# Side-chain substitutions in a minibinder against molluscan cereblon

The target is protein cereblon isoform X2, from Mollusca.

Target sequence: MDEGVIKEYACVIASHLICRQCGHEVAHTDDLVHIPSSLALRQRNDTIQSKDKTIVQLFQNPEGKYFEVITFSKAEVLKADKPHKEDTWFPGFSWSIIICPTCGVHMGWFFESFDSDYHTGEKKSFYGLILSHLVHQEYADSLIIAPKSYVS

Starting binder: GFTEEEKRIMEEIASNLVELGEEYHLSPETLASLFLKAAIRRIGKLYGLSEEEIEKMLEMLKKNYGKAKEKAMELIRKKQKEWKEKNGQ

Structure prediction before any mutation:
Amino acid sequence: MDEGVIKEYACVIASHLICRQCGHEVAHTDDLVHIPSSLALRQRNDTIQSKDKTIVQLFQNPEGKYFEVITFSKAEVLKADKPHKEDTWFPGFSWSIIICPTCGVHMGWFFESFDSDYHTGEKKSFYGLILSHLVHQEYADSLIIAPKSYVS
Amino acid sequence: GFTEEEKRIMEEIASNLVELGEEYHLSPETLASLFLKAAIRRIGKLYGLSEEEIEKMLEMLKKNYGKAKEKAMELIRKKQKEWKEKNGQ
């Protein structure tokens, strides 16, 4: 049971980023996108679920709280209805609070462009997810290394 | 009435949302909307509903949103007051 459960857990983490509080599958590594912002305080490259050179961007909100953000084209979250333009971290995009759809913990922001595409009428959009609220490959690797020592 | 497990789930969701709402000054209306959607999904999963069944319940919520929202707002306002009293407001 323990080895089978550990293998199943590792498989989920290798393909998904999950809510650290409740385990909801929030995003898939295939949906990672590169959206750099000149307003980020710092940027770094990281390996997320074996995806090398994923941009992680540091931001600070008006309350002084810091967030490391990774960006996705798609995420399984709930969005607040009221978009905001003030203090946006991505110029040209409004932001809306997003939460985990099963436990309500803050997951980040949904960003939507002010302008629509001329031909389609569609707005550009993406999700900024708070890295520390997710479980990713590097965290799972630290857990998996330990199970072999427990088998005996 | 709600079972003890359903009450625990609703309390967890409400607590997370009230905390977030204090940080971002979210209205009771916004918090109630988020609360209802999350509660329906989580309780549906508790009873083994499929994603399709949960989506159907969420569509029914849209049709009855006004009354459900008012009830949820009453709960949210109560939780906000309790949070502020607990945290020295």
């Amino acid at each position: 049971m323990d080895e089978g459960v550990i293998k199943e857990y590792a498989c989920v983490i290798a393909s998904h980023l999950i809510c650290r509080q409740c385990g909801h599958e929030v995003a898939h590594t295939d949906d990672l996108v590169h959206i750099p912002s000149s307003l980020a305080l710092r940027q770094r490259n990281d390996t997320i679920q074996s995806k090398d050179k994923t941009i992680v961007q540091l931001f600070q909100n008006p309350e002084g709280k810091y967030f490391e953000v990774i960006t996705f084209s798609k995420a399984e979250v709930l969005k607040a209805d009221k978009p905001h333009k003030e203090d946006t971290w991505f110029p040209g995009f409004s932001w809306s609070i997003i939460i985990c759809p099963t436990c309500g913990v803050h997951m980040g922001w949904f960003f939507e462009s002010f302008d629509s595409d001329y031909h389609t009428g569609e707005k550009k959009s993406f999700y900024g997810l708070i890295l520390s609220h997710l479980v990713h490959q590097e965290y799972a690797d630290s857990l998996i290394i330990a199970p072999k020592s427990y088998v005996s | 009435g709600f079972t003890e497990e359903e009450k625990r789930i609703m309390e967890e969701i409400a607590s997370n949302l009230v905390e977030l709402g204090e940080e971002y000054h979210l209205s009771p209306e916004t918090l109630a909307s988020l609360f209802l959607k999350a509660a329906i999904r989580r309780i549906g999963k508790l009873y083994g509903l499929s994603e399709e069944e949960i989506e159907k319940m969420l569509e029914m919520l849209k049709k009855n949103y006004g009354k459900a929202k008012e009830k949820a707002m009453e709960l949210i306002r109560k939780k906000q007051k309790e949070w502020k009293e607990k945290n020295g407001q």

Every structure and every effect on binding described here is computed rather than measured.

## The two contact helices

The first candidate combines two binder substitutions, p.Leu20Tyr and p.Lys37Arg. Leu20, on helix 1, rests against the target's Ile97 and His106, while Lys37, on helix 2, touches the target's Leu78. Predicted binding is far worse than for the parent (the best design so far, here the starting binder). No reliable bound structure emerges. Both replacements are bulkier and may crowd the interface, but neither can be blamed individually.

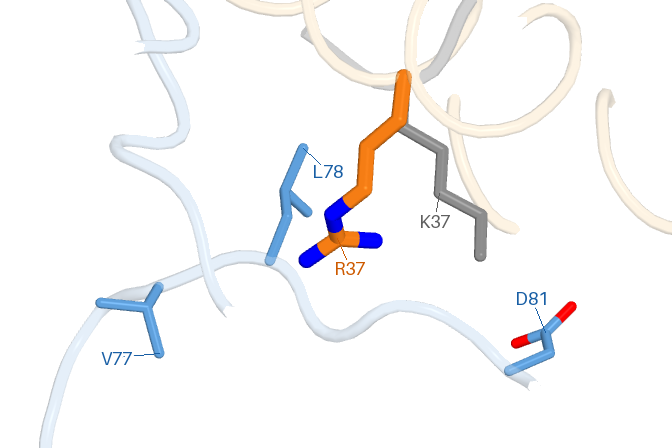
Position 37 in p.Lys37Arg near the target's Val77, Leu78 and Asp81, with the old side chain gray, the new one orange and target residues blue. Dashes in these pictures mark polar contacts in a single prediction; the description keeps to bonds found in a majority of the models.

Next is p.Thr30Arg, on helix 2, where threonine only grazes the target's Ala80 and Lys82. In this model, it leaves the binder better at binding, and the candidate becomes the parent. Arg30 hydrogen-bonds to the backbone of Ala80, probably because its long side chain reaches where threonine cannot. The binder's Glu12, Leu26 and Ala38 also gain packing against the target's Gln21, Asp81 and Thr102, respectively, while its Leu17 loses touch with the target's Ile99.

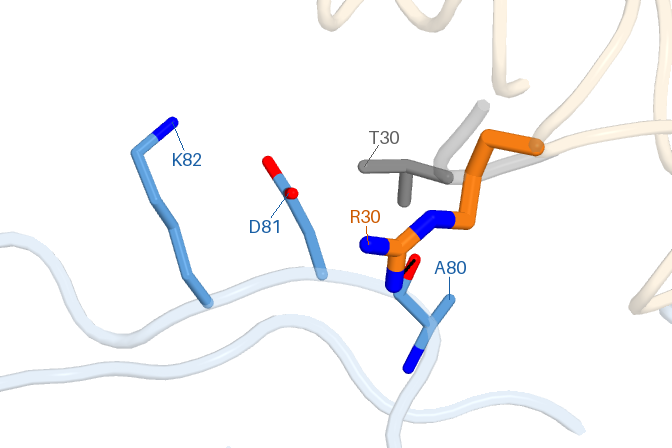
The p.Thr30Arg site with the target's Ala80, Asp81 and Lys82.

Farther along helix 2, p.Arg42Met replaces an arginine lying against the target's Thr102. The predicted outcome is a greatly destabilized complex, with no dependable binding geometry. Methionine keeps a long, flexible chain, so the missing charge or hydrogen-bonding groups may be what matters.

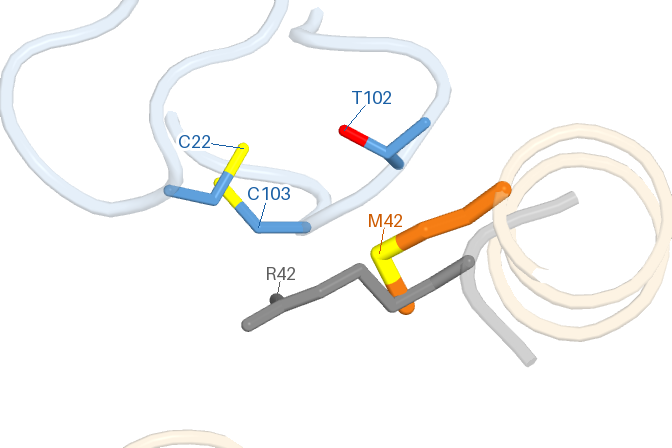
The p.Arg42Met site with the target's Cys22, Thr102 and Cys103.

## Polar contacts along the interface

On helix 1, p.Asn16Leu replaces an asparagine that hydrogen-bonds to the target's Gln21 and Cys103 backbone and sits against Gly104 and Val105. If it is introduced, the predicted verdict is severe impairment, and the binder cannot be placed with confidence. Leucine is similar in size but has no amide, so it would likely cover polar target groups without satisfying them.

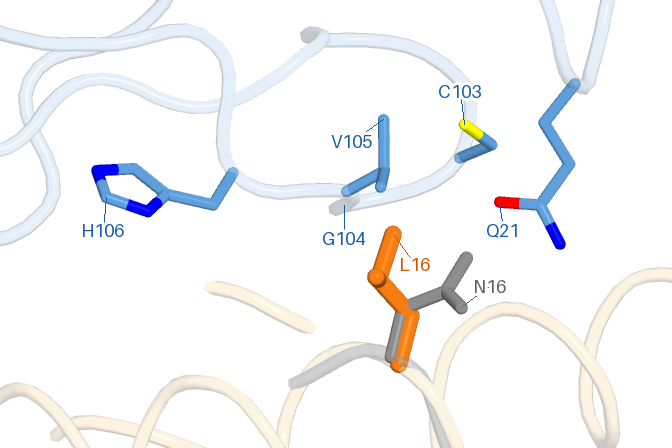
The p.Asn16Leu site with the target's Gln21, Cys103, Gly104 and Val105.

With p.Glu23Lys, helix 1 trades away a glutamate that hydrogen-bonds to the target's Asn61 and forms a salt bridge with its Lys65. Here, predicted binding worsens sharply, and no trustworthy complex results. Charge reversal is a plausible cause, since it would turn attraction to Lys65 into repulsion.

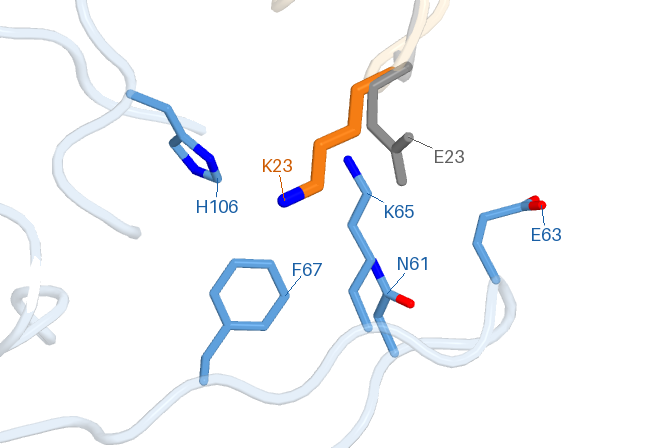
The p.Glu23Lys site with the target's Asn61, Glu63 and Lys65.

On helix 2, p.Lys45Met replaces a lysine that hydrogen-bonds to the target's His24 and leans on its Thr102. The modelled binder appears far worse at binding, and its position becomes uncertain. Methionine can imitate lysine's hydrocarbon stem but not its amino group, which suggests that the charged tip is useful.

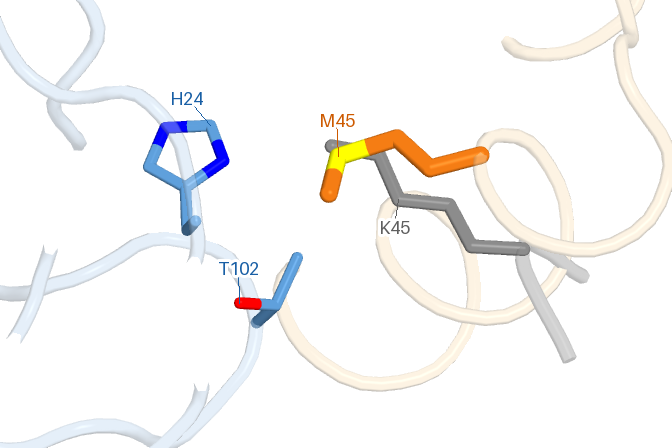
The p.Lys45Met site with the target's His24 and Thr102.

The substitution p.Arg42Tyr puts an aromatic ring where the binder's arginine meets the target's Thr102. The complex is predicted to be much less stable, and no convincing arrangement is found. Tyrosine offers packing surface and a hydroxyl but, like methionine, no positive charge, which may be their shared shortcoming.

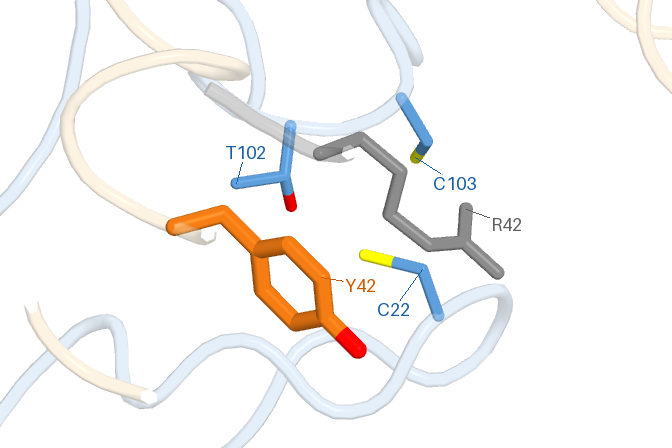
The p.Arg42Tyr site with the target's Cys22, Thr102 and Cys103.

In p.Arg30Gln, the binder exchanges the arginine that hydrogen-bonds to the target's Ala80 backbone. The computed verdict is major impairment, with no settled binding mode. Glutamine can donate hydrogen bonds, but it is shorter and neutral, so reach or positive charge near the target's Asp81 may count. That hardly explains the size of the drop, since the starting binder docks with threonine here.

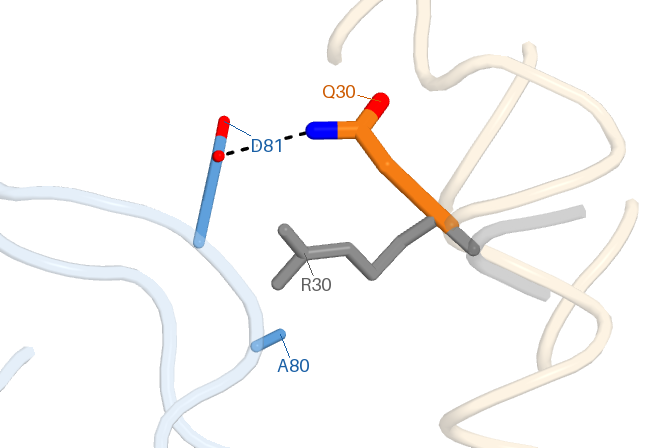
The p.Arg30Gln site with the target's Ala80 and Asp81.

## Helix 1 and positions away from the target

The substitution p.Leu20Asp changes the binder leucine nestled against the target's Ile97 and His106. Predicted binding falls steeply, and the model cannot dock the candidate reliably. Aspartate would presumably give up hydrophobic packing and bury a charge beside Ile97. With no accompanying substitution, this result directly shows that position 20 is sensitive.

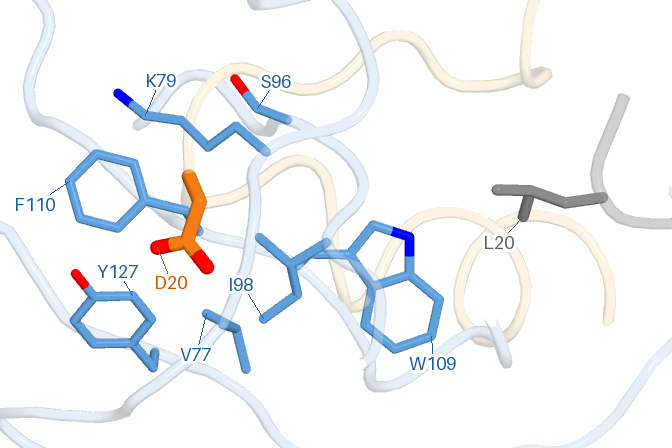
The p.Leu20Asp site with the target's Ser96, Ile98 and Trp109.

The next candidate pairs p.Glu12Arg with p.Lys56Glu. The binder's Glu12, on helix 1, touches the target's Gln21, whereas Lys56, on helix 3, has no consistent target contact. Together they appear to make a better binder in the model, and both are carried forward. Arg12 still lies against Gln21, and Glu56 has no lasting contact either. The contacts do not explain the gain, and the credit cannot be divided between the two charge reversals.

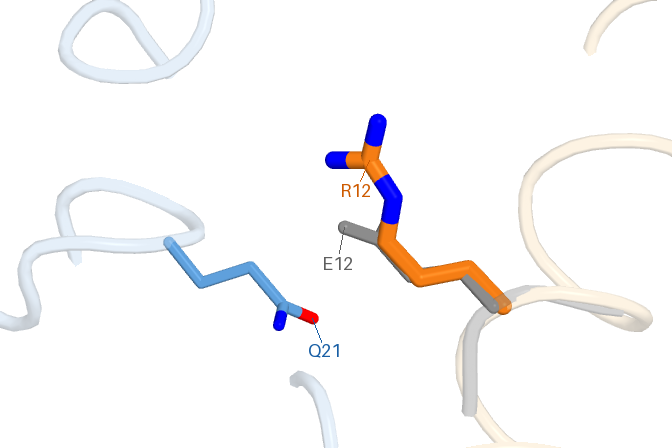
The p.Glu12Arg site with the target's Gln21.

Both p.Asn16Arg and p.Leu20Pro fall on helix 1. Asn16 bonds to the target's Gln21 and Cys103 backbone beside Gly104 and Val105, and Leu20 sits on its Ile97 and His106. The predicted outcome is strong destabilization, leaving no credible complex. Arginine may be too long for asparagine's close-fitting site, and proline tends to disrupt helices. Either could be enough.

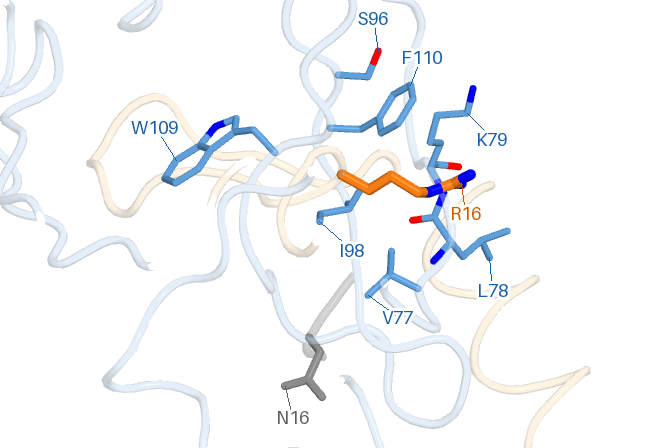
The p.Asn16Arg site with the target's Leu78, Ile98 and Trp109.

Now take p.Ile40Glu, on helix 2, with p.Met57Ala, on helix 3. Neither original residue keeps any steady contact with the target. With both introduced, the predicted verdict is improvement, and this becomes the parent. The new residues make no stable contacts either, and the binder's Ala38 loses its packing against the target's Thr102. An indirect effect on how the helices sit together is possible, but the contacts offer no explanation.

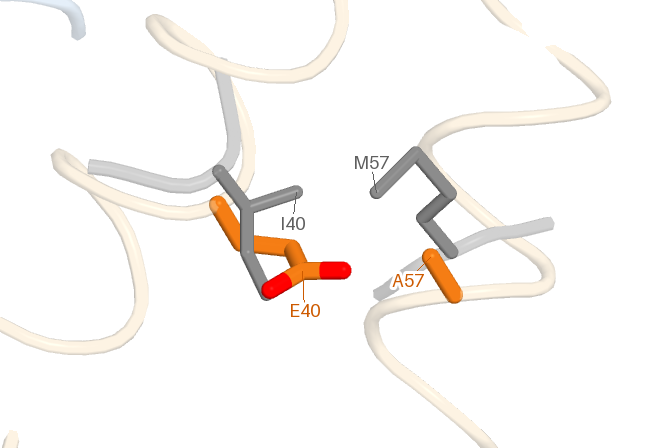
The p.Ile40Glu and p.Met57Ala sites, with no target residue close enough to be drawn.

Back on helix 1, p.Arg12Thr is combined with p.Leu20Tyr. Arg12 touches the target's Gln21, and Leu20 lies against its Ile97 and His106. For this pair, predicted binding is much worse, with no well-defined placement. Both candidates containing Tyr20 fare badly, which hints that the ring fits poorly where leucine sits. The suspicion stays unproven because tyrosine is never tested alone.

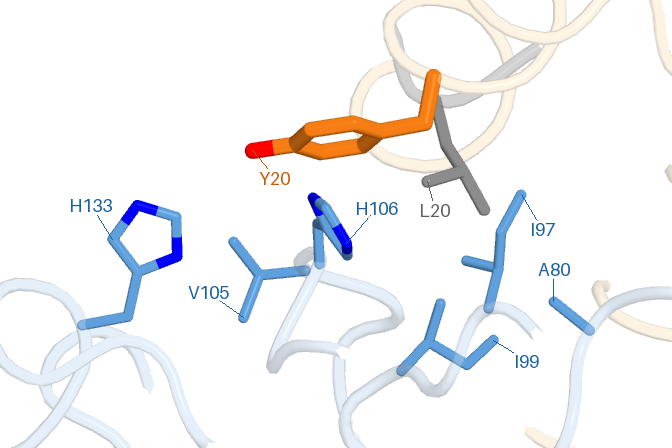
The p.Leu20Tyr site with the target's Ile97, Ile99 and His106.

On helix 3, p.Asn64Ile replaces an asparagine with no persistent target contact. In this model, the binder comes out far worse at binding, and its location on the target is unresolved. No lost contact accounts for this. A hydrophobic, beta-branched residue might disturb the binder's own fold, though that is speculation.

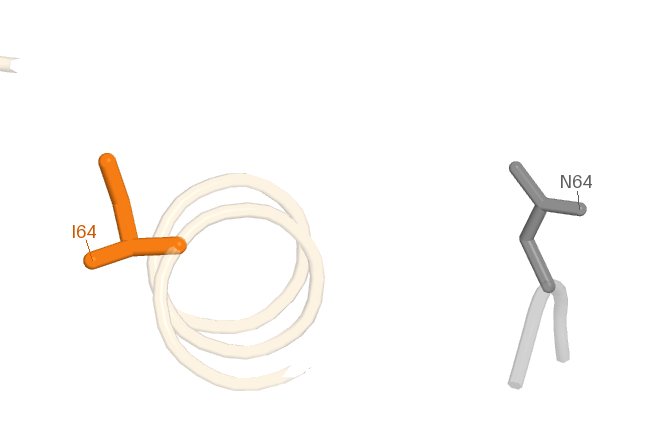
The p.Asn64Ile site, with no target residue close enough to be drawn.

## Helix 2 and the target's loops

The substitution p.Ala38Val enlarges a binder side chain that just brushes the target's Pro101 and Thr102. It is predicted to stabilize the complex and is kept in the parent. Val38 packs against Pro101, Thr102 and Cys103, although the binder's Leu34 loses contact with the target's Ile99. Valine's extra methyl groups probably fill space that alanine leaves empty beside this loop.

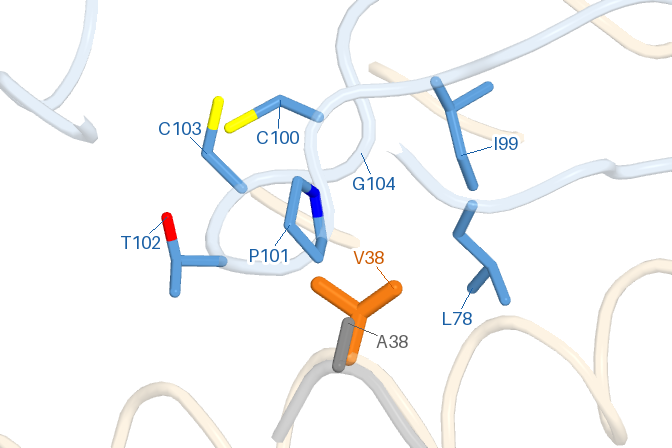
The p.Ala38Val site with the target's Pro101, Thr102 and Cys103.

With p.Arg30Thr, the binder returns to its original residue at a position where arginine now only skims the target's Ala80 and Asp81. The predicted verdict is impairment, so Arg30 stays. Thr30 grazes only Ala80. The binder's Arg41 gains packing with the target's Leu78, and its Arg42 gains a hydrogen bond to the Thr102 backbone. However, the binder's Leu20, Leu26 and Val38 lose contact with the target's Ile99, Ile97 and Cys103, respectively. Arg30 may therefore help seat the whole binder even when its own contact is light.

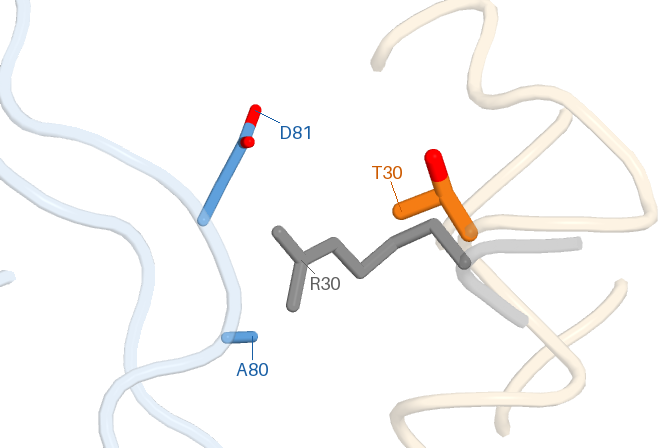
The p.Arg30Thr site with the target's Ala80 and Asp81.

The substitution p.Arg42Ala trims the binder side chain resting on the target's Thr102 to a methyl group. Predicted binding deteriorates greatly, and no bound structure can be trusted. Small, flexible and aromatic replacements all fare poorly here, which points to arginine's combination of length and charge, although its modest contact does not fully explain the sensitivity.

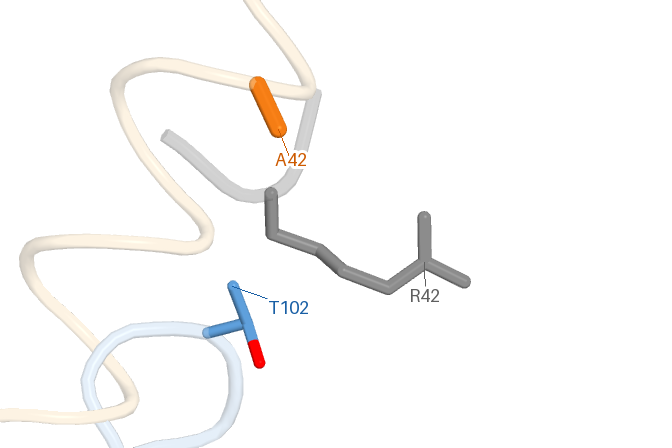
The p.Arg42Ala site with the target's Thr102.

## The resulting interface

The best design overall carries p.Glu12Arg, p.Thr30Arg, p.Ala38Val, p.Ile40Glu, p.Lys56Glu and p.Met57Ala. It is predicted to bind far better than the starting binder, and its interface is modelled with confidence.

Final binder: GFTEEEKRIMERIASNLVELGEEYHLSPERLASLFLKVAERRIGKLYGLSEEEIEEALEMLKKNYGKAKEKAMELIRKKQKEWKEKNGQ

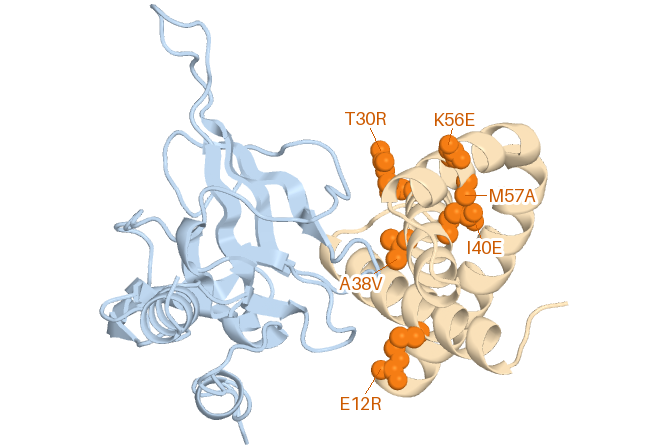
The final complex, with the target pale blue, the binder pale orange and side chains that differ from the start as orange spheres.

On helix 1, the predictions favor a hydrophobic contact flanked by polar ones. The binder's Leu20 covers the target's Ile97, Ile99 and His106. Position 16 favors a compact amide that bonds to the target's Gln21 and Cys103 backbone. Position 23 favors glutamate over lysine, though only its hydrogen bond to the target's Asn61 persists in the final model. The binder's Tyr24, never varied, packs against the target's Trp95, Ile97 and His106 and hydrogen-bonds to its Trp109.

On helix 2, they favor a small branched hydrophobe at position 38, against the target's Pro101 to Cys103, and long, positively charged side chains at 42 and 45, beside its Thr102. Arginine is also preferred at 30, near the target's Ala80. Arg12, Glu40, Glu56 and Ala57 in the binder are supported only as members of their pairs.

The predictions argue against replacing the binder's Asn16 or Lys45 with a hydrophobe, reversing the charge at 23, putting aspartate at 20, or giving up arginine at 30 or 42. Tyrosine and proline at 20 are suspect, though tested only alongside other substitutions. Positions that do not touch the target also deserve care, since isoleucine at 64 alone is enough to undo the predicted complex.